Researcher: This site on Ubiquitin-related modifier 1 mixes greasy strand side chains with acidic residues and lysines. How does an antibody Fv cover the former without leaving the charges unpaired?

The target sequence is: MAAPLSVEVEFGGGAELLFDGVKKHQVTLPGQEEPWDIRSLLVWIKKNLLKERPELFIQGDSVRPGILVLVNDADWELLGELDYQLQDQDSILFISTLHGG

The starting design is: VH: EVQLVESGGGLVQPGGSLRLSCAASGFTFSIFSMNWVRQAPGKGLEWVGEILIPGGVITTHYAESVKGRFTISRDDSKNSLYLQMNSLKTEDTAVYYCARGPIVVGNVLYYATAFDPWGQGTTVTVSS VL: DIVMTQTPLSLSVTPGQPASISCKSSQSLLNSDGDNLLNWVLQKPGQSPQRLIYEASDRSSGVPDRFSGSGSGTDFTLKISRVEAEDVGVYYCMQILDGSTFGQGTKLEIK

Predicted starting complex, target first:
């Protein structure tokens, strides 16, 4: 039912190391029955982009504590967090501090 | 829409004081560092200073030309940036711009947002 | 302070022709993450500055792809592949590694 979406996903503050050092990703999300939200985007990211050590990015159905999430430069806390429904051309930014280990 | 709007410029005599404001909207102001930049008539751009809050500690830095005379502050509850200018000199005559800076996460800076956007500017004239 | 030097300081270009502006810094602008902390800013006549390029080579949103930035360390270049009338203004490079410092500006005019 929901149409495909094109969004930009960006990683910073060391989070990009979990994605082969690639900061910006142009993502085409396929059409699906339910609307895309941040929760389902995170599932997609884990499956399609995340290269290693998922525990440094994902905890439960959300991001690891200490990762900042911005949607179009606004803190996701103001937009419903995991339940924010994506819109075409949204920019999603994940910033964390990662320590090598 | 991300916007920055400066205000508070005007005519002031040498030795006087003036306080500029920059109102922010369209982004989560509290996680961004912020900058002041000025431009004297017919001249290039000159950085004035910055304010950021790494790890919850307010930190400011200033260009040498204004150190000790200018103070940058912010009020995150009002989405506002301020520049207090004291002991003004004729060479402080300029258009003053605010500009958004890097995102600050703990002690880590994310520079993709640095100096984007800029405000429209407010004019300060220091003359007797 | 990190000194930023632009060349040329003035550039007169026929529409449709390329333009190139050089920027050199007195110190390397690479940070510990390997990012070049160098922005390019355009100030069109009568307007406030607008950022064109960040981190030496990344275009800001809405900036046409005829603008490209390159370089690393101390030597940087802004290129406009085909200059248009709307490109007139003053171009500044700026470092953001230690405070911020602007180059002198390069005025681009159409001839």
């Amino acid at each position: 039912m929901a149409a495909p979406l094109s969004v930009e996903v960006e990683f910073g503050g060391g989070a990009e190391l979990l994605f082969d050092g690639v900061k910006k990703h142009q993502v085409t999300l396929p059409g699906q029955e339910e609307p895309w939200d941040i929760r389902s985007l995170l599932v997609w990211i884990k499956k399609n982009l995340l290269k290693e050590r998922p525990e440094l990015f994902i905890q439960g159905d959300s991001v690891r504590p200490g990762i900042l999430v911005l949607v179009n430069d606004a803190d996701w806390e103001l937009l419903g967090e995991l339940d924010y429904q994506l819109q075409d051309q949204d920019s999603i930014l994940f910033i964390s501090t990662l320590h090598g280990g | 829409e991300v916007q920055l709007v400066e205000s508070g410029g005007g005519l002031v005599q040498p030795g006087g004081s003036l306080r500029l404001s920059c109102a922010a909207s369209g982004f989560t102001f509290s996680i961004f560092s912020m900058n002041w930049v000025r431009q004297a008539p017919g001249k290039g751009l000159e950085w004035v200073g910055e304010i950021l809050i790494p790890g919850g500690v307010i930190t400011t830095h200033y260009a040498e030309s204004v150190k000790g005379r200018f103070t940058i502050s912010r009020d995150d509850s009002k989405n506002s940036l301020y520049l207090q200018m004291n002991s003004l000199k004729t060479e402080d005559t300029a258009v003053y711009y605010c500009a958004r800076g890097p995102i600050v996460v703990g002690n880590v800076l994310y520079y993709a947002t640095a100096f984007d956007p800029w405000g429209q500017g407010t004019t300060v004239t220091v003359s007797s | 302070d990190i000194v930023m030097t632009q060349t040329p300081l003035s550039l007169s270009v026929t529409p449709g022709q390329p333009a190139s502006i050089s920027c050199k810094s007195s110190q390397s602008l690479l940070n510990s993450d390997g990012d070049n902390l160098l922005n390019w800013v355009l100030q069109k006549p009568g307007q406030s500055p607008q950022r064109l390029i960040y981190e030496a080579s990344d275009r800001s949103s809405g900036v046409p792809d005829r603008f490209s930035g390159s370089g690393s360390g101390t030597d940087f270049t802004l290129k406009i592949s085909r200059v248009e009338a709307e490109d007139v203004g003053v171009y500044y490079c700026m470092q953001i590694l230690d405070g911020s410092t602007f180059g002198q500006g390069t005025k681009l005019e159409i001839k």

Modeller: Every structure and binding effect here is computed, not measured. H: and L: mark the binder's heavy and light chains, and unprefixed residues belong to the target. Numbering is sequential along each chain.

Researcher: The first step is H:Pro54Ile + H:Val57Glu, in CDR-H2, where neither residue has a steady target contact. What happens?

Modeller: Predicted affinity holds level, so the start remains the working design. The replacements also find no partner, which probably explains why.

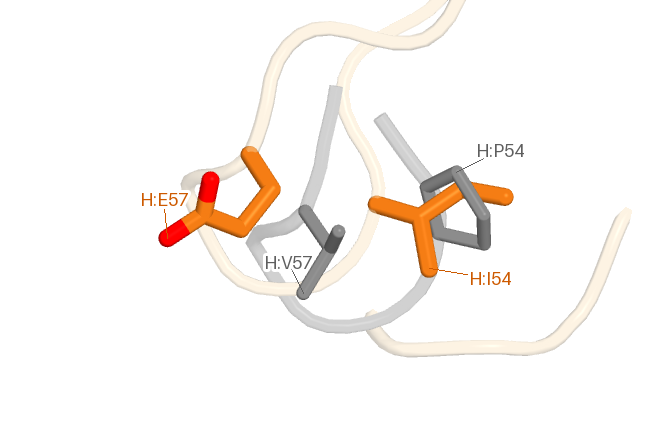
H:Pro54Ile + H:Val57Glu, with old side chains gray and new ones orange; target residues, blue in close-ups, are too distant to appear. Only one of the repeated predictions is pictured each time, with dashes for its possible hydrogen bonds; the text counts only contacts that most of the models share.

Researcher: What about H:Thr28Arg? This CDR-H1 threonine hydrogen-bonds backbone to backbone with Asp73, rests against Asp75 and bonds to its backbone too.

Modeller: Predicted affinity falls sharply, and no reliable pose emerges. Arginine might seem suited to an acidic loop, but the close backbone pairing probably needs a compact residue.

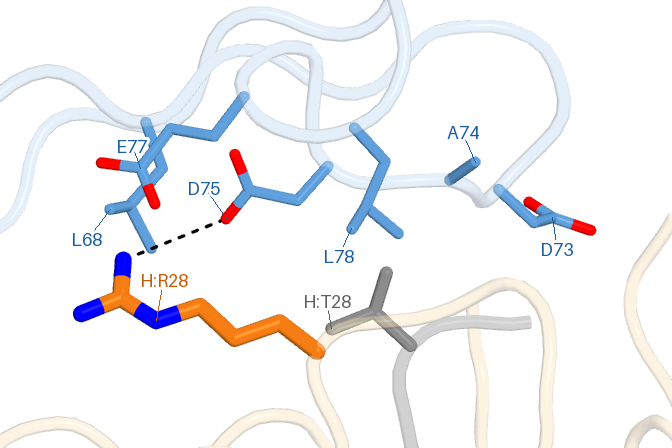
H:Thr28Arg beside target Asp73, Ala74 and Asp75.

Researcher: And H:Val105Ala + H:Asn107Gly in CDR-H3? The valine lies against Ile95, while the asparagine has no lasting contact.

Modeller: Predicted binding is about the same, and the swaps are dropped. Alanine only grazes Leu68 and Thr97, and glycine engages nothing, suggesting that the valine's packing is dispensable.

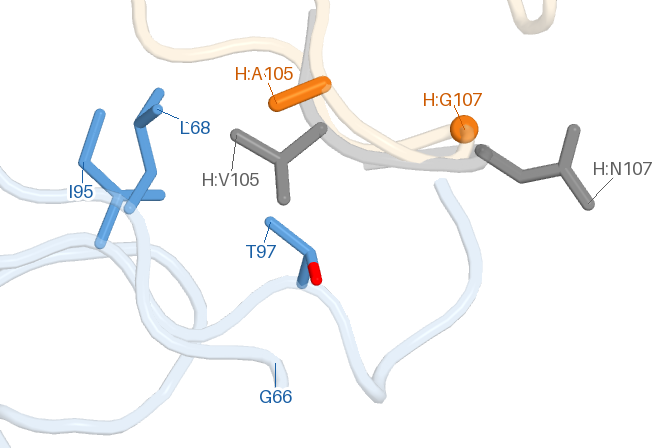
H:Val105Ala + H:Asn107Gly near target Leu68, Ile95 and Thr97.

Researcher: H:Gly26Ala + H:Phe32Tyr changes CDR-H1 residues that brush Asn72 and Asp73, respectively. How does it fare?

Modeller: It is a poorer predicted binder. Alanine still brushes Asn72, tyrosine hydrogen-bonds to the Asp73 backbone, and H:Val108 gains contact with His99. These contacts don't explain the decline.

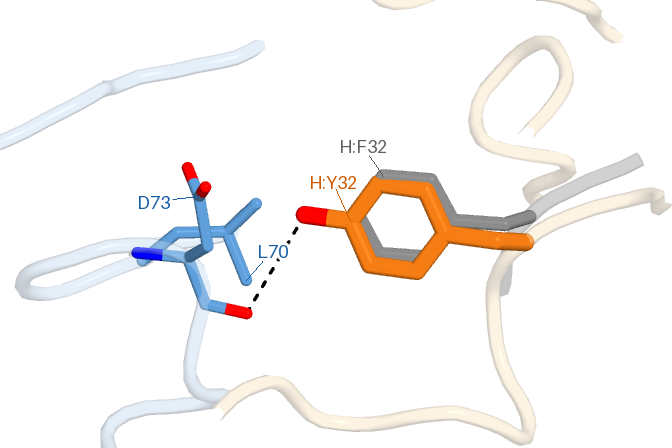
H:Phe32Tyr with target Leu70 and Asp73.

Researcher: What of H:Gly55Asn + H:Ile58Val, at CDR-H2 positions without stable target contacts?

Modeller: Predicted affinity is essentially unchanged, and neither swap is kept. Neither new residue engages the target, so this loop seems peripheral.

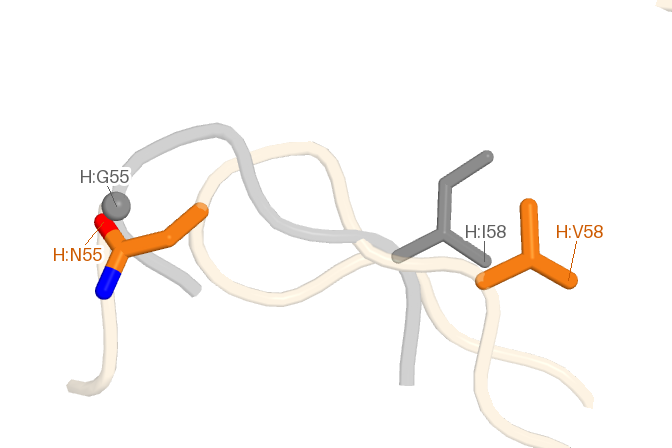
H:Gly55Asn + H:Ile58Val, with no target residue in range.

Researcher: Next is H:Thr28Tyr + L:Asp35Glu. The threonine holds Asp73 and Asp75, and the CDR-L1 aspartate forms a salt bridge with Lys23.

Modeller: The pair is predicted to impair binding severely, leaving no trustworthy pose. Bulk at H:28 is again a plausible cause, although the longer acid may contribute.

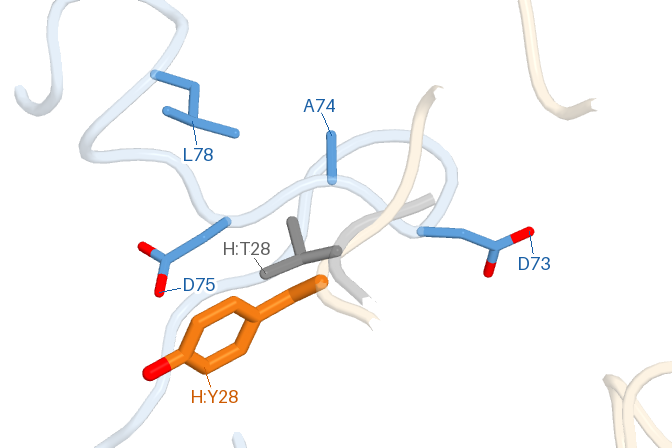
H:Thr28Tyr near target Asp73, Asp75 and Leu78.

Researcher: And H:Thr113Ser alone, at a CDR-H3 position with no regular target partner?

Modeller: Predicted binding hardly moves, so the working design stands. Serine has no partner either, though H:Phe32 now leans on Asp73. The lost methyl group apparently matters little.

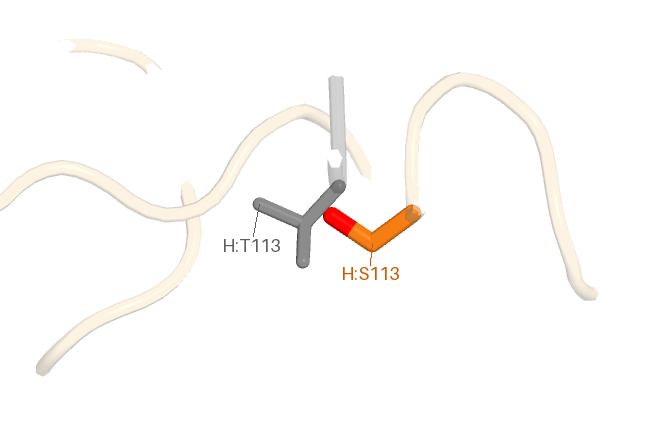
H:Thr113Ser, with no target residue nearby.

Researcher: H:Phe27Val + L:Asp35Ile replaces a CDR-H1 ring lying against Asp73 and that same acid paired with Lys23. What follows?

Modeller: Predicted affinity falls. Valine scarcely reaches Asp73, which H:Val2 now contacts, and isoleucine cannot form the salt bridge. Either loss could be responsible.

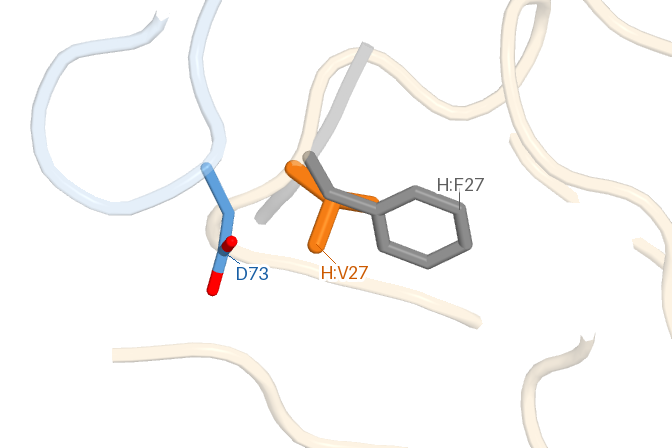
H:Phe27Val beside target Asp73.

Researcher: What about H:Ile31Leu in CDR-H1, where isoleucine sits against Leu70?

Modeller: This is a better predicted binder and becomes the working design. Leucine settles against Leu68. Moving the branch point outward probably fits this hydrophobic patch better without adding bulk.

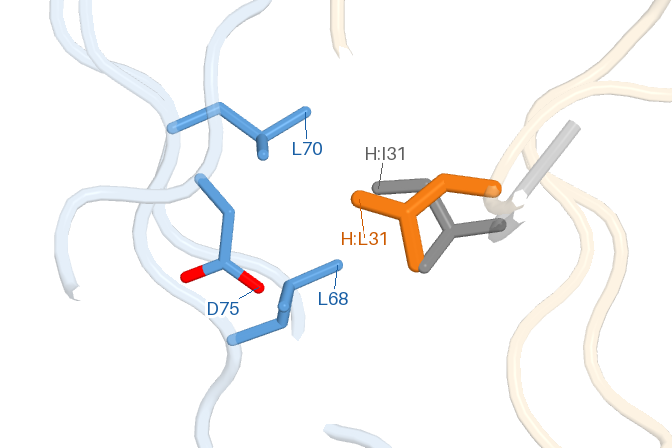
H:Ile31Leu with target Leu68, Leu70 and Asp75.

Researcher: Then comes H:Leu31Tyr + L:Tyr54Met. The leucine contacts Leu68, and the framework tyrosine hydrogen-bonds to Lys24.

Modeller: Together they are predicted to impair binding, so both old residues stay. H:Tyr31 touches Leu68, Leu70 and Asp75 and hydrogen-bonds to the last, but methionine loses the Lys24 bond. That loss may outweigh the gains, or the ring may fit poorly despite its contacts.

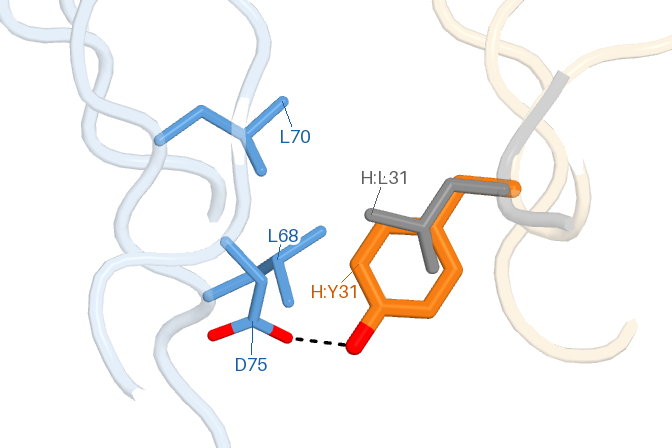
H:Leu31Tyr with target Leu68, Leu70 and Asp75.

Researcher: How about H:Phe27Arg + H:Ile103Phe? The phenylalanine meets Asp73, and the CDR-H3 isoleucine meets Leu70 and Ile95.

Modeller: Predicted affinity falls steeply, and the pose is too uncertain to read. A ring might crowd the hydrophobic strands, or arginine might unsettle CDR-H1; this step cannot separate them.

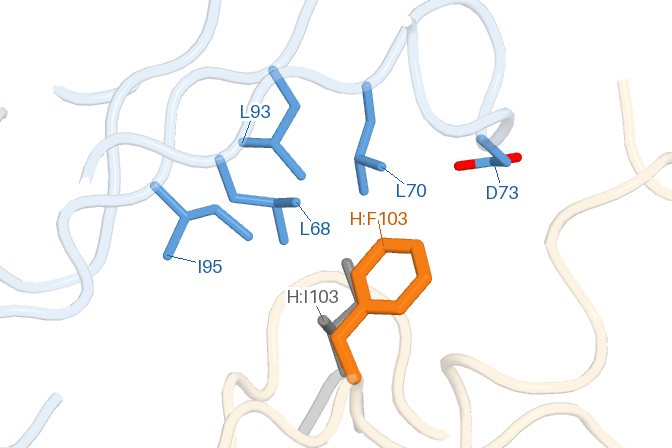
H:Ile103Phe near target Leu70, Leu93 and Ile95.

Researcher: And H:Arg100Asn? This CDR-H3 arginine makes a salt bridge with Asp73.

Modeller: The result is a far poorer predicted binder, with no dependable pose. Asparagine is shorter and neutral, so this lone swap suggests that the charge pair anchors the interface.

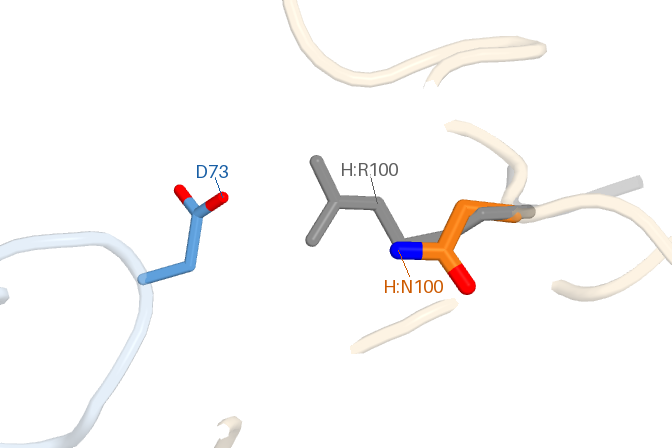
H:Arg100Asn beside target Asp73.

Researcher: H:Leu109Tyr + L:Asp58Tyr alters CDR-H3 and CDR-L2, where neither residue steadily touches the target. What happens?

Modeller: Predicted affinity rises, and both swaps join the working design. H:Tyr109 finds no partner, while L:Tyr58 skims Lys23 and Lys24. A ring can lie along a lysine's hydrocarbon stem, but such light contact is a thin explanation, and neither swap is isolated.

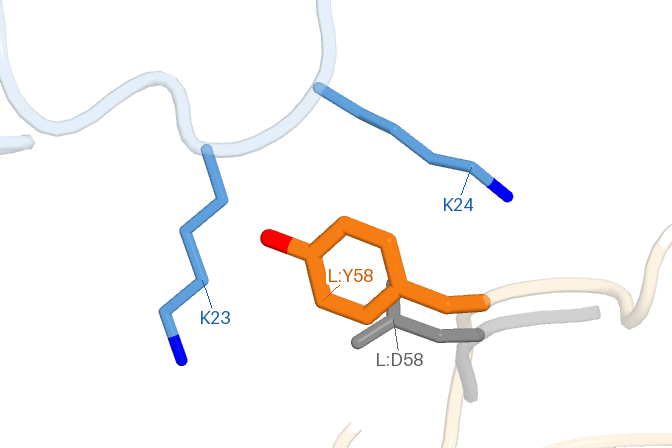
L:Asp58Tyr near target Lys23 and Lys24.

Researcher: What about H:Ala112Gly + H:Thr113Ser, at CDR-H3 positions lacking steady target contacts?

Modeller: The pair is predicted to improve binding and is carried forward. Neither new residue engages the target, but H:Tyr110 trades packing against Gly12 for Glu10, perhaps because the loop relaxes. The serine alone makes no difference in the starting design, so glycine or the combination may matter.

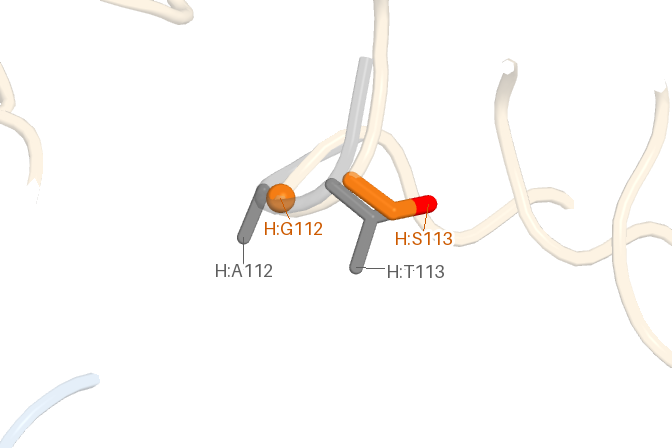
H:Ala112Gly + H:Thr113Ser, with no target residue close enough to show.

Researcher: And H:Phe32Leu? In the working design, this CDR-H1 ring lightly touches Leu70 and Asp73.

Modeller: Predicted affinity falls a long way. Leucine makes no steady contact, and although H:Val2 reaches Asp73, H:Leu31 loses the packing it has by now against Leu70, and L:Tyr54 loses its Lys24 bond. The ring probably braces the binding surface from within.

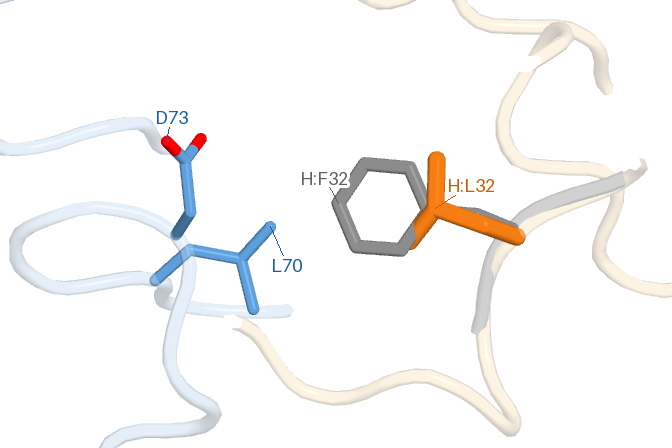
H:Phe32Leu with target Leu70 and Asp73.

Researcher: Which design comes out best overall?

Modeller: The one carrying H:Ile31Leu + H:Leu109Tyr + H:Ala112Gly + H:Thr113Ser + L:Asp58Tyr. It is a far better predicted binder than the start, with a confidently modelled interface.

Its sequence is: VH: EVQLVESGGGLVQPGGSLRLSCAASGFTFSLFSMNWVRQAPGKGLEWVGEILIPGGVITTHYAESVKGRFTISRDDSKNSLYLQMNSLKTEDTAVYYCARGPIVVGNVYYYGSAFDPWGQGTTVTVSS VL: DIVMTQTPLSLSVTPGQPASISCKSSQSLLNSDGDNLLNWVLQKPGQSPQRLIYEASYRSSGVPDRFSGSGSGTDFTLKISRVEAEDVGVYYCMQILDGSTFGQGTKLEIK

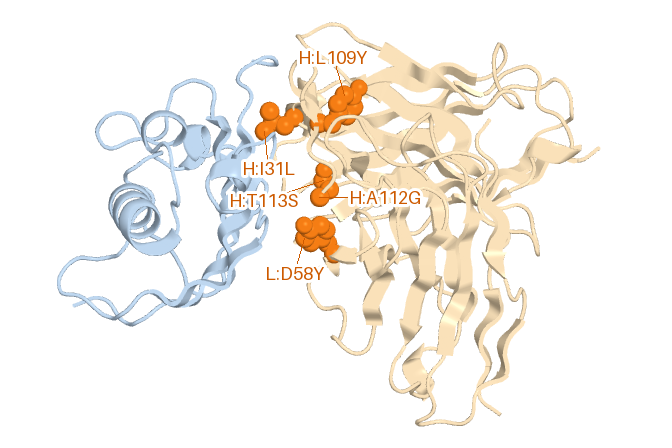
The whole final complex, with the target pale blue, the binder pale orange and side chains that differ from the start as orange spheres.

Researcher: So what does this target want from a binder?

Modeller: At the acidic loop, the predictions favor a long positive side chain, H:Arg100, paired with Asp73, and a compact H:Thr28 bonding to the backbone. H:Phe27 packs alongside, with H:Phe32 as likely support.

Across the hydrophobic strands, they favor branched aliphatic residues, with H:Leu31 on Leu70 and H:Ile103 on Ile95. H:Tyr110, never varied, covers Leu93 and Ile95 and hydrogen-bonds to Glu10. Nearby, the small H:Gly112 and H:Ser113 are favored as a pair.

At the lysines, the favored design offers acids and tyrosines. L:Asp35 and L:Glu55 pair with Lys23, L:Tyr58 lies against it, and L:Tyr54 hydrogen-bonds to Lys24 and Glu10.

The predictions argue against bulk at H:28, a short neutral residue at H:100 and leucine at H:32. Less certainly, because those swaps come paired, they disfavor replacing H:Phe27, enlarging H:Ile103 or stripping the lysines of their polar partners.